Minibinder design against a Negativicutes phosphoesterase

The target was a phosphoesterase from Negativicutes, possibly a single domain of the protein.

Target sequence: MIIGVMSDSHGDYQAIEKAVKKIGVVDLWLHAGDCCTDAEFLKTLTGIQTIAVAGNCDWPNPQAEVDEFIEADGLKLWLTHGHRYEVKLNTHLLVDSAKQQAVNIAIYGHTHILENRHYGDVLVLNPGSVARPYFGAPSFMKLRIEKQVVTVEVLFLP

Starting binder sequence: QRFRRRVLGYRGRVRAADLELFRSPDRAGILRYLRRRLPGHEPLLRDDAALQLIVVIDTEDGDTYVSIGVYREADPDDDSEPAEIRED

Folding the sequences together gives this model.
């Protein structure tokens, strides 16, 4: 199973198109918010199932849930935007919530900062912003999950 | 009822010739890669149903790195610390 992961595209459809071209074939898209309407564009562009969560830019009338859970290969993935967990300060509340929910992989956005780090038994991922990264180049991620192996590859746009 | 606990963390620079091992993941190949680089950790690297691998491939300063988490089913009461190994 191949999963494309992006976040914080903020209406930059050209960035989304570039990411789609670079990643190749995926079975599922995850969009960590800002904005969930960009995920609708992604689904229309690719014809591929897209799961998105509401970000702070979607308030007050979000078109998506604030949390989504994906199960693959016996792993529980949690998709959230992060704005409800003070992730601009640190990731402690997010990690504590992931542990309480028995999540193996927590995927968040909001900060526009790429992250891939283990906190105990939880892998915490932030794909960064595909459009407007806080540091460096625009980024997103490719996950491959099969046969008790998860591979996470960080991808960049020029 | 069993938890998967991270028992080993590895990070190292990966050569271009080895990169496909992780991108089109070869579980047995990844374990052989780790055994060659981490003598003395072979019990944690048994290729059985209790094993889960999580691999992160990233780039830093033009070099490609791999970070490998080795997870095993464990008793929830087991509070053992994972081994953390870095190779640059």
């Amino acid at each position: 199973m191949i999963i494309g992961v992006m976040s914080d595209s903020h209406g930059d459809y050209q960035a989304i198109e570039k990411a789609v071209k670079k990643i190749g074939v995926v079975d599922l898209w995850l969009h960590a918010g800002d904005c969930c309407t960009d995920a609708e564009f992604l689904k229309t562009l690719t014809g591929i199932q897209t799961i998105a969560v509401a970000g702070n830019c979607d308030w007050p009338n979000p078109q998506a849930e604030v949390d989504e859970f994906i199960e693959a290969d016996g792993l529980k993935l949690w998709l959230t935007h992060g704005h409800r967990y003070e992730v601009k300060l640190n990731t402690h509340l997010l990690v504590d919530s992931a542990k309480q929910q028995a999540v193996n992989i927590a995927i968040y956005g909001h900060t526009h900062i790429l992250e891939n780090r283990h906190y105990g038994d939880v892998l915490v991922l932030n794909p960064g912003s595909v459009a407007r990264p806080y540091f460096g180049a625009p980024s997103f991620m490719k996950l491959r999950i099969e046969k008790q192996v998860v591979t996470v590859e960080v991808l960049f746009l020029p | 009822q069993r938890f998967r606990r991270r028992v080993l963390g590895y990070r190292g620079r990966v050569r271009a010739a080895d990169l496909e091992l992780f991108r089109s993941p070869d579980r047995a190949g990844i374990l052989r890669y780790l055994r060659r680089r981490l003598p003395g950790h072979e019990p944690l690297l048994r290729d059985d149903a209790a094993l889960q691998l999580i691999v992160v491939i990233d780039t830093e300063d033009g070099d490609t790195y791999v970070s490998i988490g080795v997870y095993r089913e464990a008793d929830p009461d087991d509070d053992s610390e994972p081994a953390e190994i870095r190779e640059d």

All structures and binding outcomes here were computed, and none was measured in an assay.

The first mutant of the binder, R5M/R27E, came out behind the starting sequence in the prediction. R5 had formed a salt bridge with target D121, whereas the uncharged methionine only grazed it. E27 kept the contact that R27 had made with target V149 and added one with Q148. Losing the charge pair was a plausible cause, although the changes were not tested separately. The starting design remained the parent sequence.

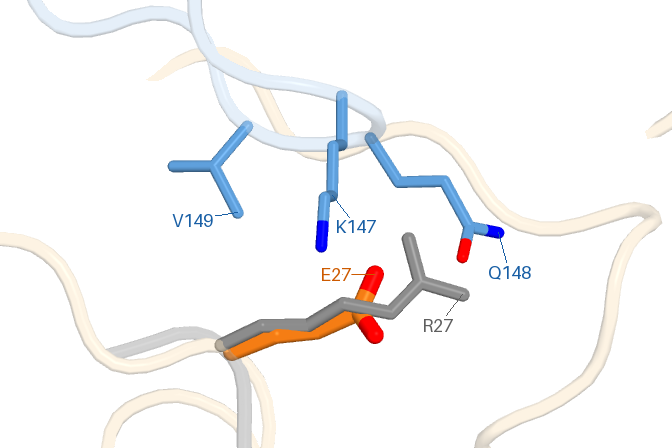
R27E beside target K147, Q148 and V149, with the old side chain in gray, the new one in orange and target residues in blue. Dashes in these pictures mark polar contacts in a single prediction; only those that persist from model to model count as bonds in the text.

With P25F/Y71Q, predicted affinity decreased. The loop residue P25 had rested against target R144 and V149, and the larger phenylalanine left V149 for I145 and E146. On strand 3, Y71 had hydrogen bonded to target H118 and leaned on D121, but the shorter glutamine hardly reached either. Binder R6 also lost its hydrogen bonds to target G120 and D121, suggesting that this side of the interface had loosened.

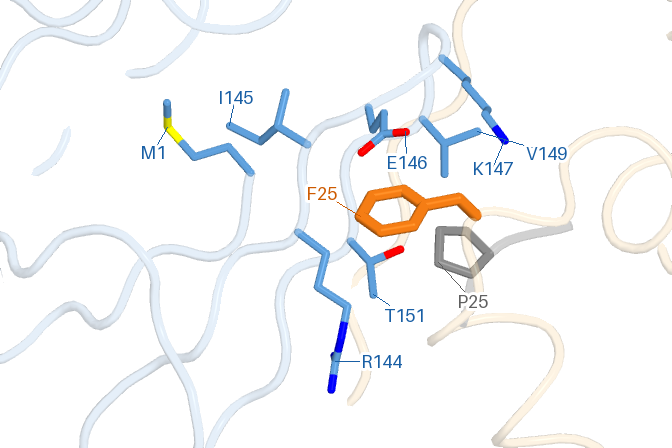
P25F with target M1, R144, I145, E146, K147, V149 and T151.

R6Y/I57A had a strongly negative predicted effect, and the mutant could not be placed reliably on the target. In the parent sequence, R6 lay against target H118 and hydrogen bonded to G120 and D121. I57, on binder strand 2, paired its backbone with target V152 and V154 and touched T151 and E153. Alanine offers less surface and favors strands less than isoleucine, so it may have weakened that pairing, but R6Y could equally have been responsible.

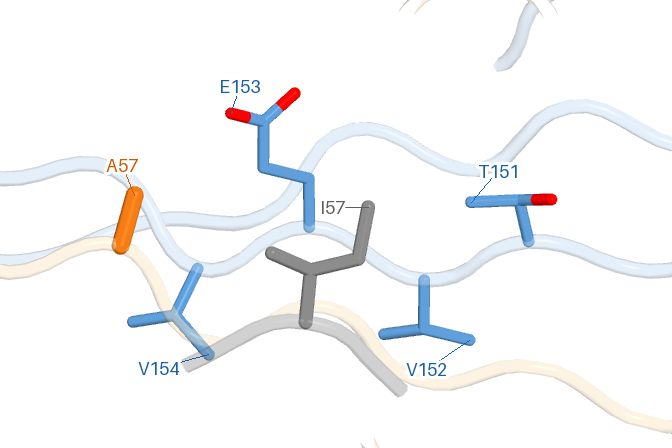
I57A overlaid on the parent pose, with target T151, V152, E153 and V154.

Predicted affinity also fell sharply for R4D/L53R, which gave no dependable model of the complex. R4 had only skirted a target patch containing D73 and D121, where an aspartate might be repelled. L53, on strand 2, had made backbone hydrogen bonds with target Q148 and V150 and a nonpolar contact with V149, a setting that probably suited a charged arginine poorly.

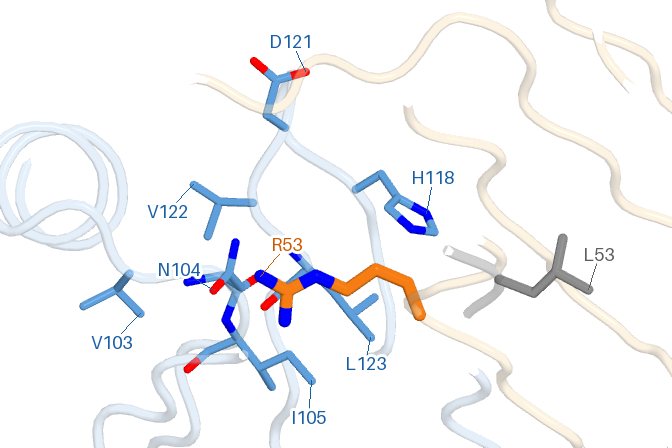
L53R overlaid on the parent pose, with target V103, N104, I105, H118, D121, V122 and L123.

G9Q/R11Y, both on strand 1, came out ahead in the prediction. G9 had made no lasting contact, while glutamine reached target H118, resting against it and forming a hydrogen bond. Binder Y71 now leaned on the same histidine, and R27 gained a hydrogen bond to the backbone of target Q148. Position 11 had no steady contact before or after. Q9 was therefore the likelier contributor, though either change could have helped by steadying the strand. This mutant became the parent sequence.

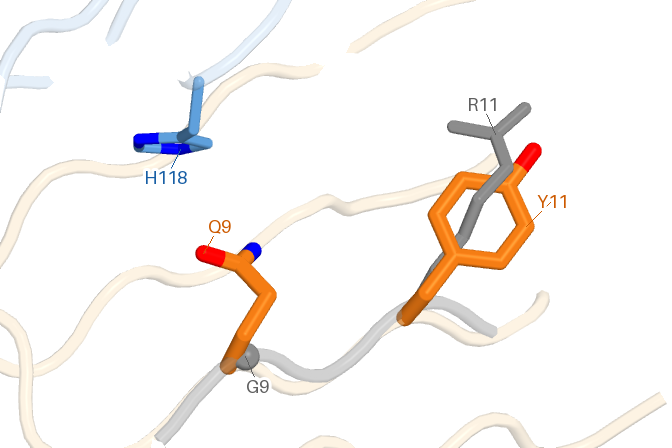
G9Q and R11Y with target H118.

F3Y/D63Q left predicted affinity about the same. The loop residue F3 had merely brushed target D121, and tyrosine, with its added hydroxyl, hydrogen bonded to it. Position 63 stayed out of contact, and binder R27 lost its bond to the target Q148 backbone. A new hydrogen bond at the rim may be worth little when water can do the same job. Neither change was kept.

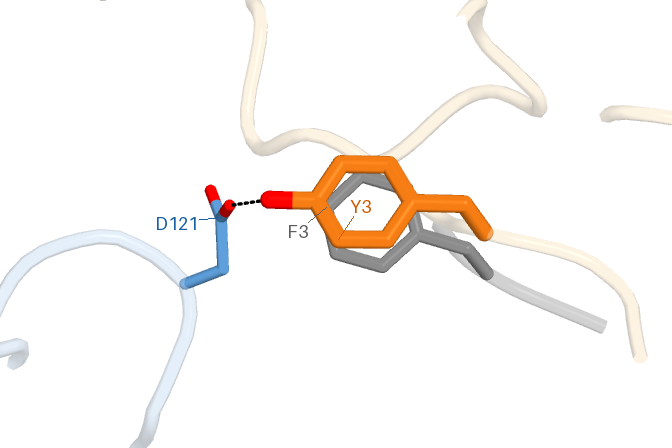
F3Y next to target D121.

For R4Q/A49E, the predicted effect was strongly negative. The backbone of A49, in a binder loop, had hydrogen bonded to target Q148, whereas E49 made no lasting contact. Position 4 was marginal as either arginine or glutamine. Binder R27 also lost its bond to the target Q148 backbone, and P25 and Y71 lost contact with target E146 and H118, respectively. These scattered losses suggested a poorer overall fit, which could not be assigned to one change.

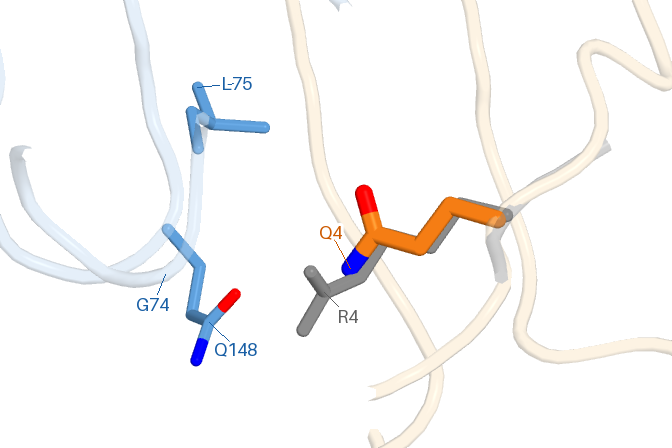
R4Q with target G74, L75 and Q148.

Predicted affinity rose with R4L/D58L. On strand 2, D58 had hydrogen bonded to target N116 and lain against V154. Leucine gave up that bond but touched both V154 and F156, so a charged group beside a hydrophobic patch was exchanged for a side chain able to cover it. L4 made only glancing contact with the target. Position 58 offered the clearer explanation, although it was not changed alone. Both changes were carried into the new parent sequence.

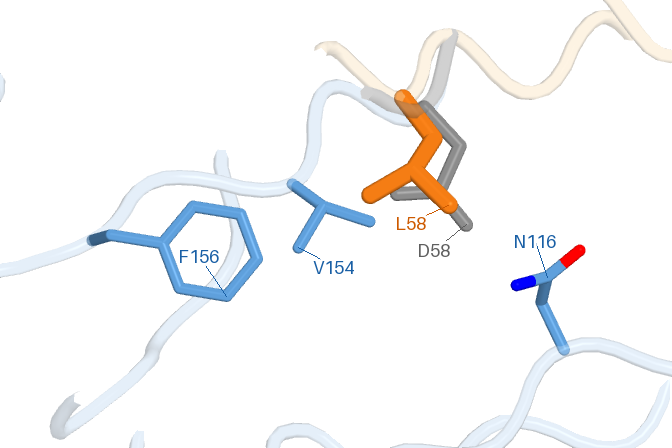
D58L with target N116, V154 and F156.

The mutant Q52Y/I85V came out far behind in the prediction, with no trustworthy placement on the target. Q52, on strand 2, had fitted against target L75 and Q148 and hydrogen bonded to the Q148 backbone. A bulky, rigid tyrosine may have been unable to do the same. I85 had no steady target contact, which made Q52Y the stronger suspect, though an effect of I85V on the binder fold remained possible.

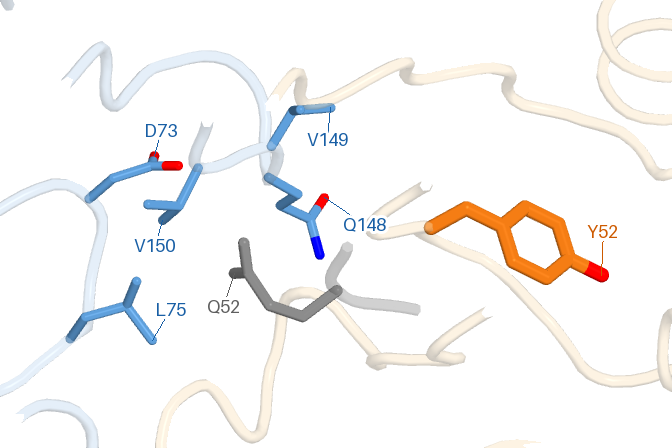
Q52Y overlaid on the parent pose, with target D73, L75, Q148, V149 and V150.

L53F/I57E brought a large decrease in predicted affinity, and the binder shifted on the target. Both original residues had been paired backbone to backbone with the target. F53 instead lay against target L75 and Q148, and E57 hydrogen bonded to N116 and touched V152. Binder I54 took over the pairing with target Q148 and V150, as though the strand had slipped out of register. Binder R23, P25 and R27 lost contacts too, and the new bonds apparently did not compensate.

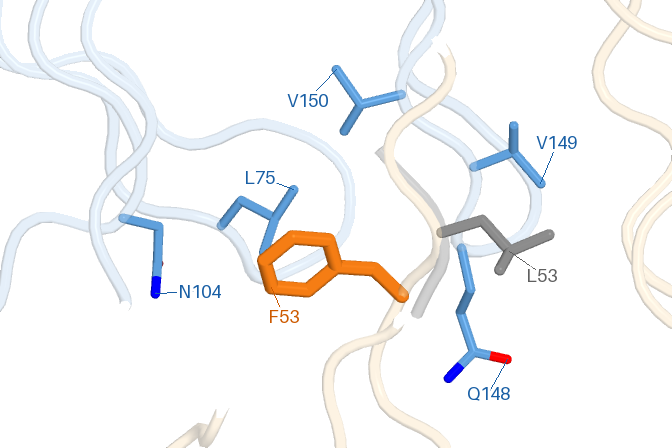
L53F with target L75, N104, Q148, V149 and V150.

The predicted effect of R23T/L58K was negative. R23, on helix 1, had formed a salt bridge with target E153 and a backbone hydrogen bond to R144, while the short, neutral threonine only skimmed R144. K58 made little contact with target V154 and F156, which leucine had covered. The mutant thus gave up both a charge pair and a hydrophobic contact, and either loss could have mattered.

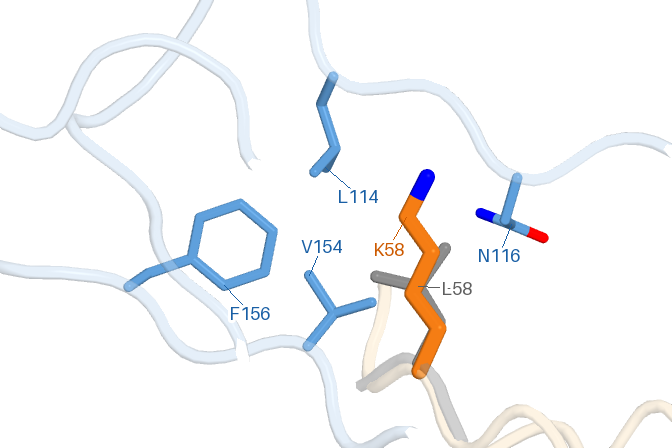
L58K with target L114, N116, V154 and F156.

Predicted affinity fell with L51M/L58R. M51 kept the hydrogen bond that L51 had made to target Q148, as expected for a bond made through the backbone. R58 still touched target V154 but no longer F156. New contacts from binder L4 and I54 to target N104 and I105 did not make up the difference. As with lysine, a long charged side chain seemed a poor match for the nonpolar patch.

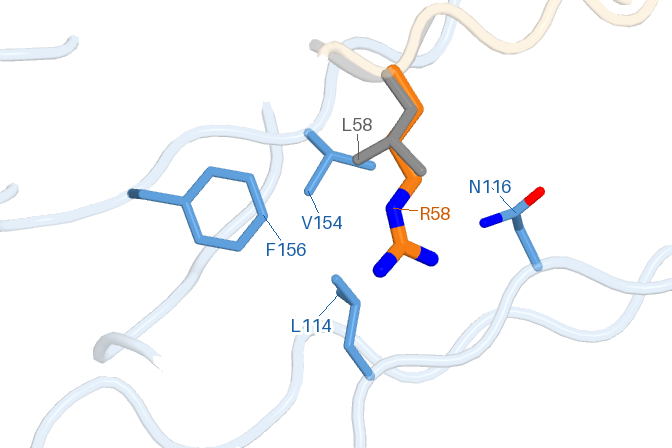
L58R with target L114, N116, V154 and F156.

Q52R/V56S, both on strand 2, came out behind the parent sequence in the prediction. R52 hydrogen bonded to the backbone of target D73 instead of Q148 and lost contact with L75. V56 had rested against target N116 and V152, whereas serine hydrogen bonded to N116 and left V152. Backbone bonds from binder L51 to target Q148 and from binder I57 to target V154 also disappeared, suggesting that the strand pairing had frayed at both ends.

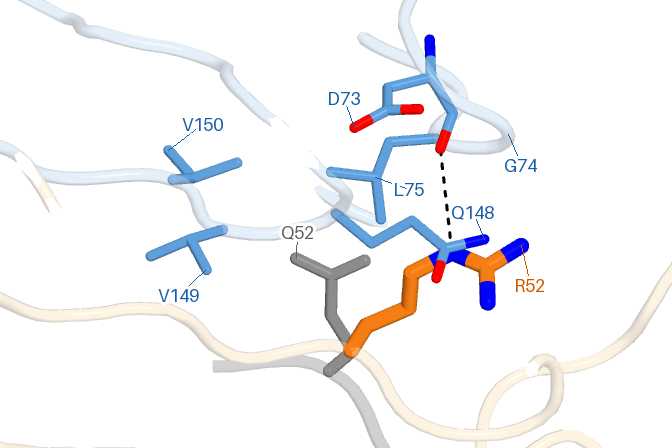
Q52R with target D73, G74, L75, Q148, V149 and V150.

F3Y/L58I came out about level with the parent sequence in the prediction. Isoleucine touched target V154 and F156 just as leucine had, consistent with either branched aliphatic side chain suiting the patch. This time Y3 made no steady target contact, so its earlier bond to target D121 was not a dependable feature. The parent sequence was retained.

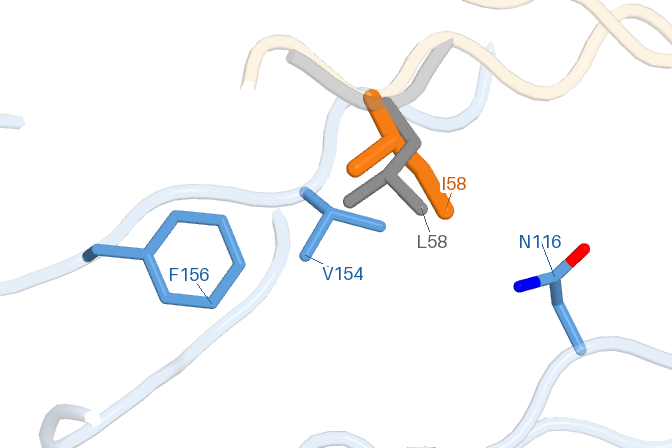
L58I with target N116, V154 and F156.

With F3K/L51T, predicted affinity fell steeply, and no credible bound arrangement emerged. F3 had only brushed target D121, and L51 had bonded to target Q148 through its backbone, which threonine could in principle also do. The contacts did not explain so large an effect. One or both hydrophobic side chains may have been supporting the binder's own structure.

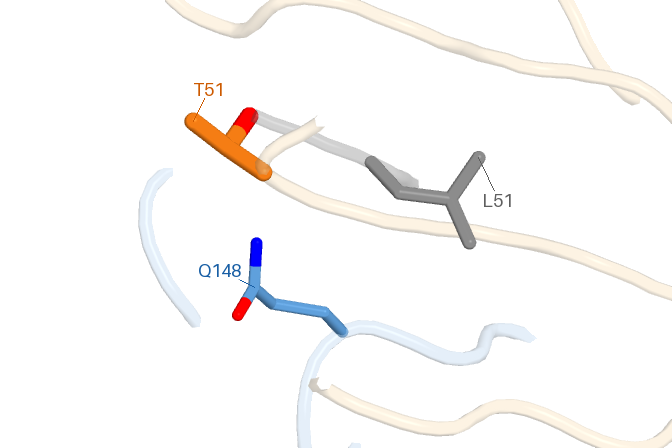
L51T overlaid on the parent pose, with target Q148.

Predicted affinity decreased for S24A/L58Y. The loop position 24 had no steady target contact as serine or alanine. Y58 kept the contact with target V154 but lost F156, despite being aromatic itself. The patch seemed to need a compact aliphatic shape, although an indirect effect of S24A could not be excluded.

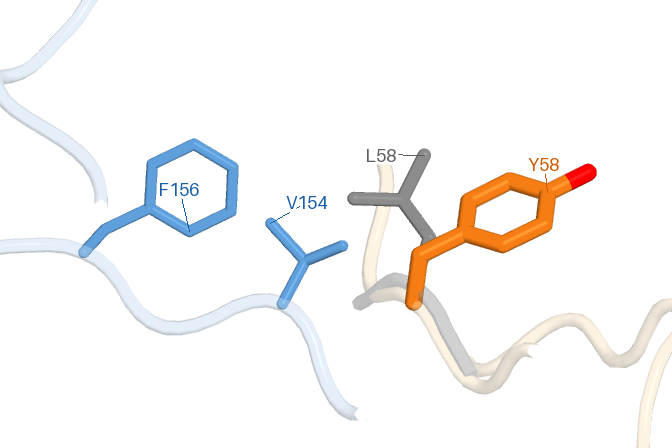
L58Y with target V154 and F156.

R23Y/S67N had a large negative predicted effect, and the position of the binder on the target became uncertain. Tyrosine could not reproduce the salt bridge from R23 to target E153. S67, on strand 3, had only grazed target H118. The drop was greater than for the mutant carrying R23T, so the missing charge was probably not the whole cause, and the bulk of tyrosine or the S67N change may have added to it.

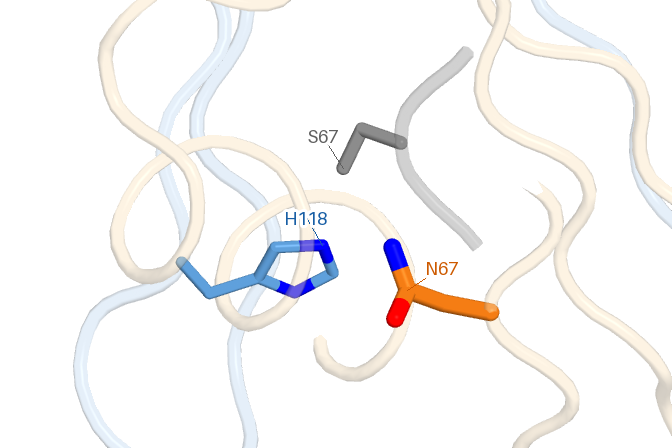
S67N overlaid on the parent pose, with target H118.

The best design was the last parent sequence, carrying R4L/G9Q/R11Y/D58L. It came out far ahead of the starting binder in the prediction, and its interface was modelled with confidence.

Final binder sequence: QRFLRRVLQYYGRVRAADLELFRSPDRAGILRYLRRRLPGHEPLLRDDAALQLIVVILTEDGDTYVSIGVYREADPDDDSEPAEIRED

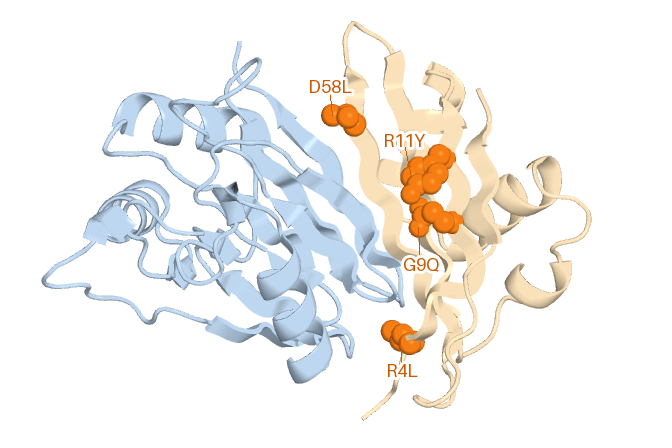
The final complex, with the target in pale blue, the binder in pale orange and side chains that differ from the start as orange spheres.

Overall, the predictions favored a binder whose strand 2 paired with the target from Q148 to V154, through the backbones of L53, V55 and I57. Aliphatic side chains from binder positions 53 to 57 suited the nearby target valines. At one end, the compact, polar Q52 fitted against target L75 and Q148, with backbone bonds to Q148 from binder A49 and L51. At the other, leucine or isoleucine at binder position 58 covered target V154 and F156, while mutants with aspartate, lysine, arginine or tyrosine there ranked lower.

Around this strand, the predictions favored arginines at binder positions 5 and 23, opposite target D121 and E153. They also favored surrounding target H118 with binder R6, Q9 and Y71, the latter two hydrogen bonding to it, and keeping the compact P25 against target R144 and V149. The changes to avoid were those that removed the salt bridges, put charged, aromatic or very small side chains into strand 2, or traded its backbone pairing for side-chain hydrogen bonds. Because every mutant carried two changes, these preferences for single positions remained inferences.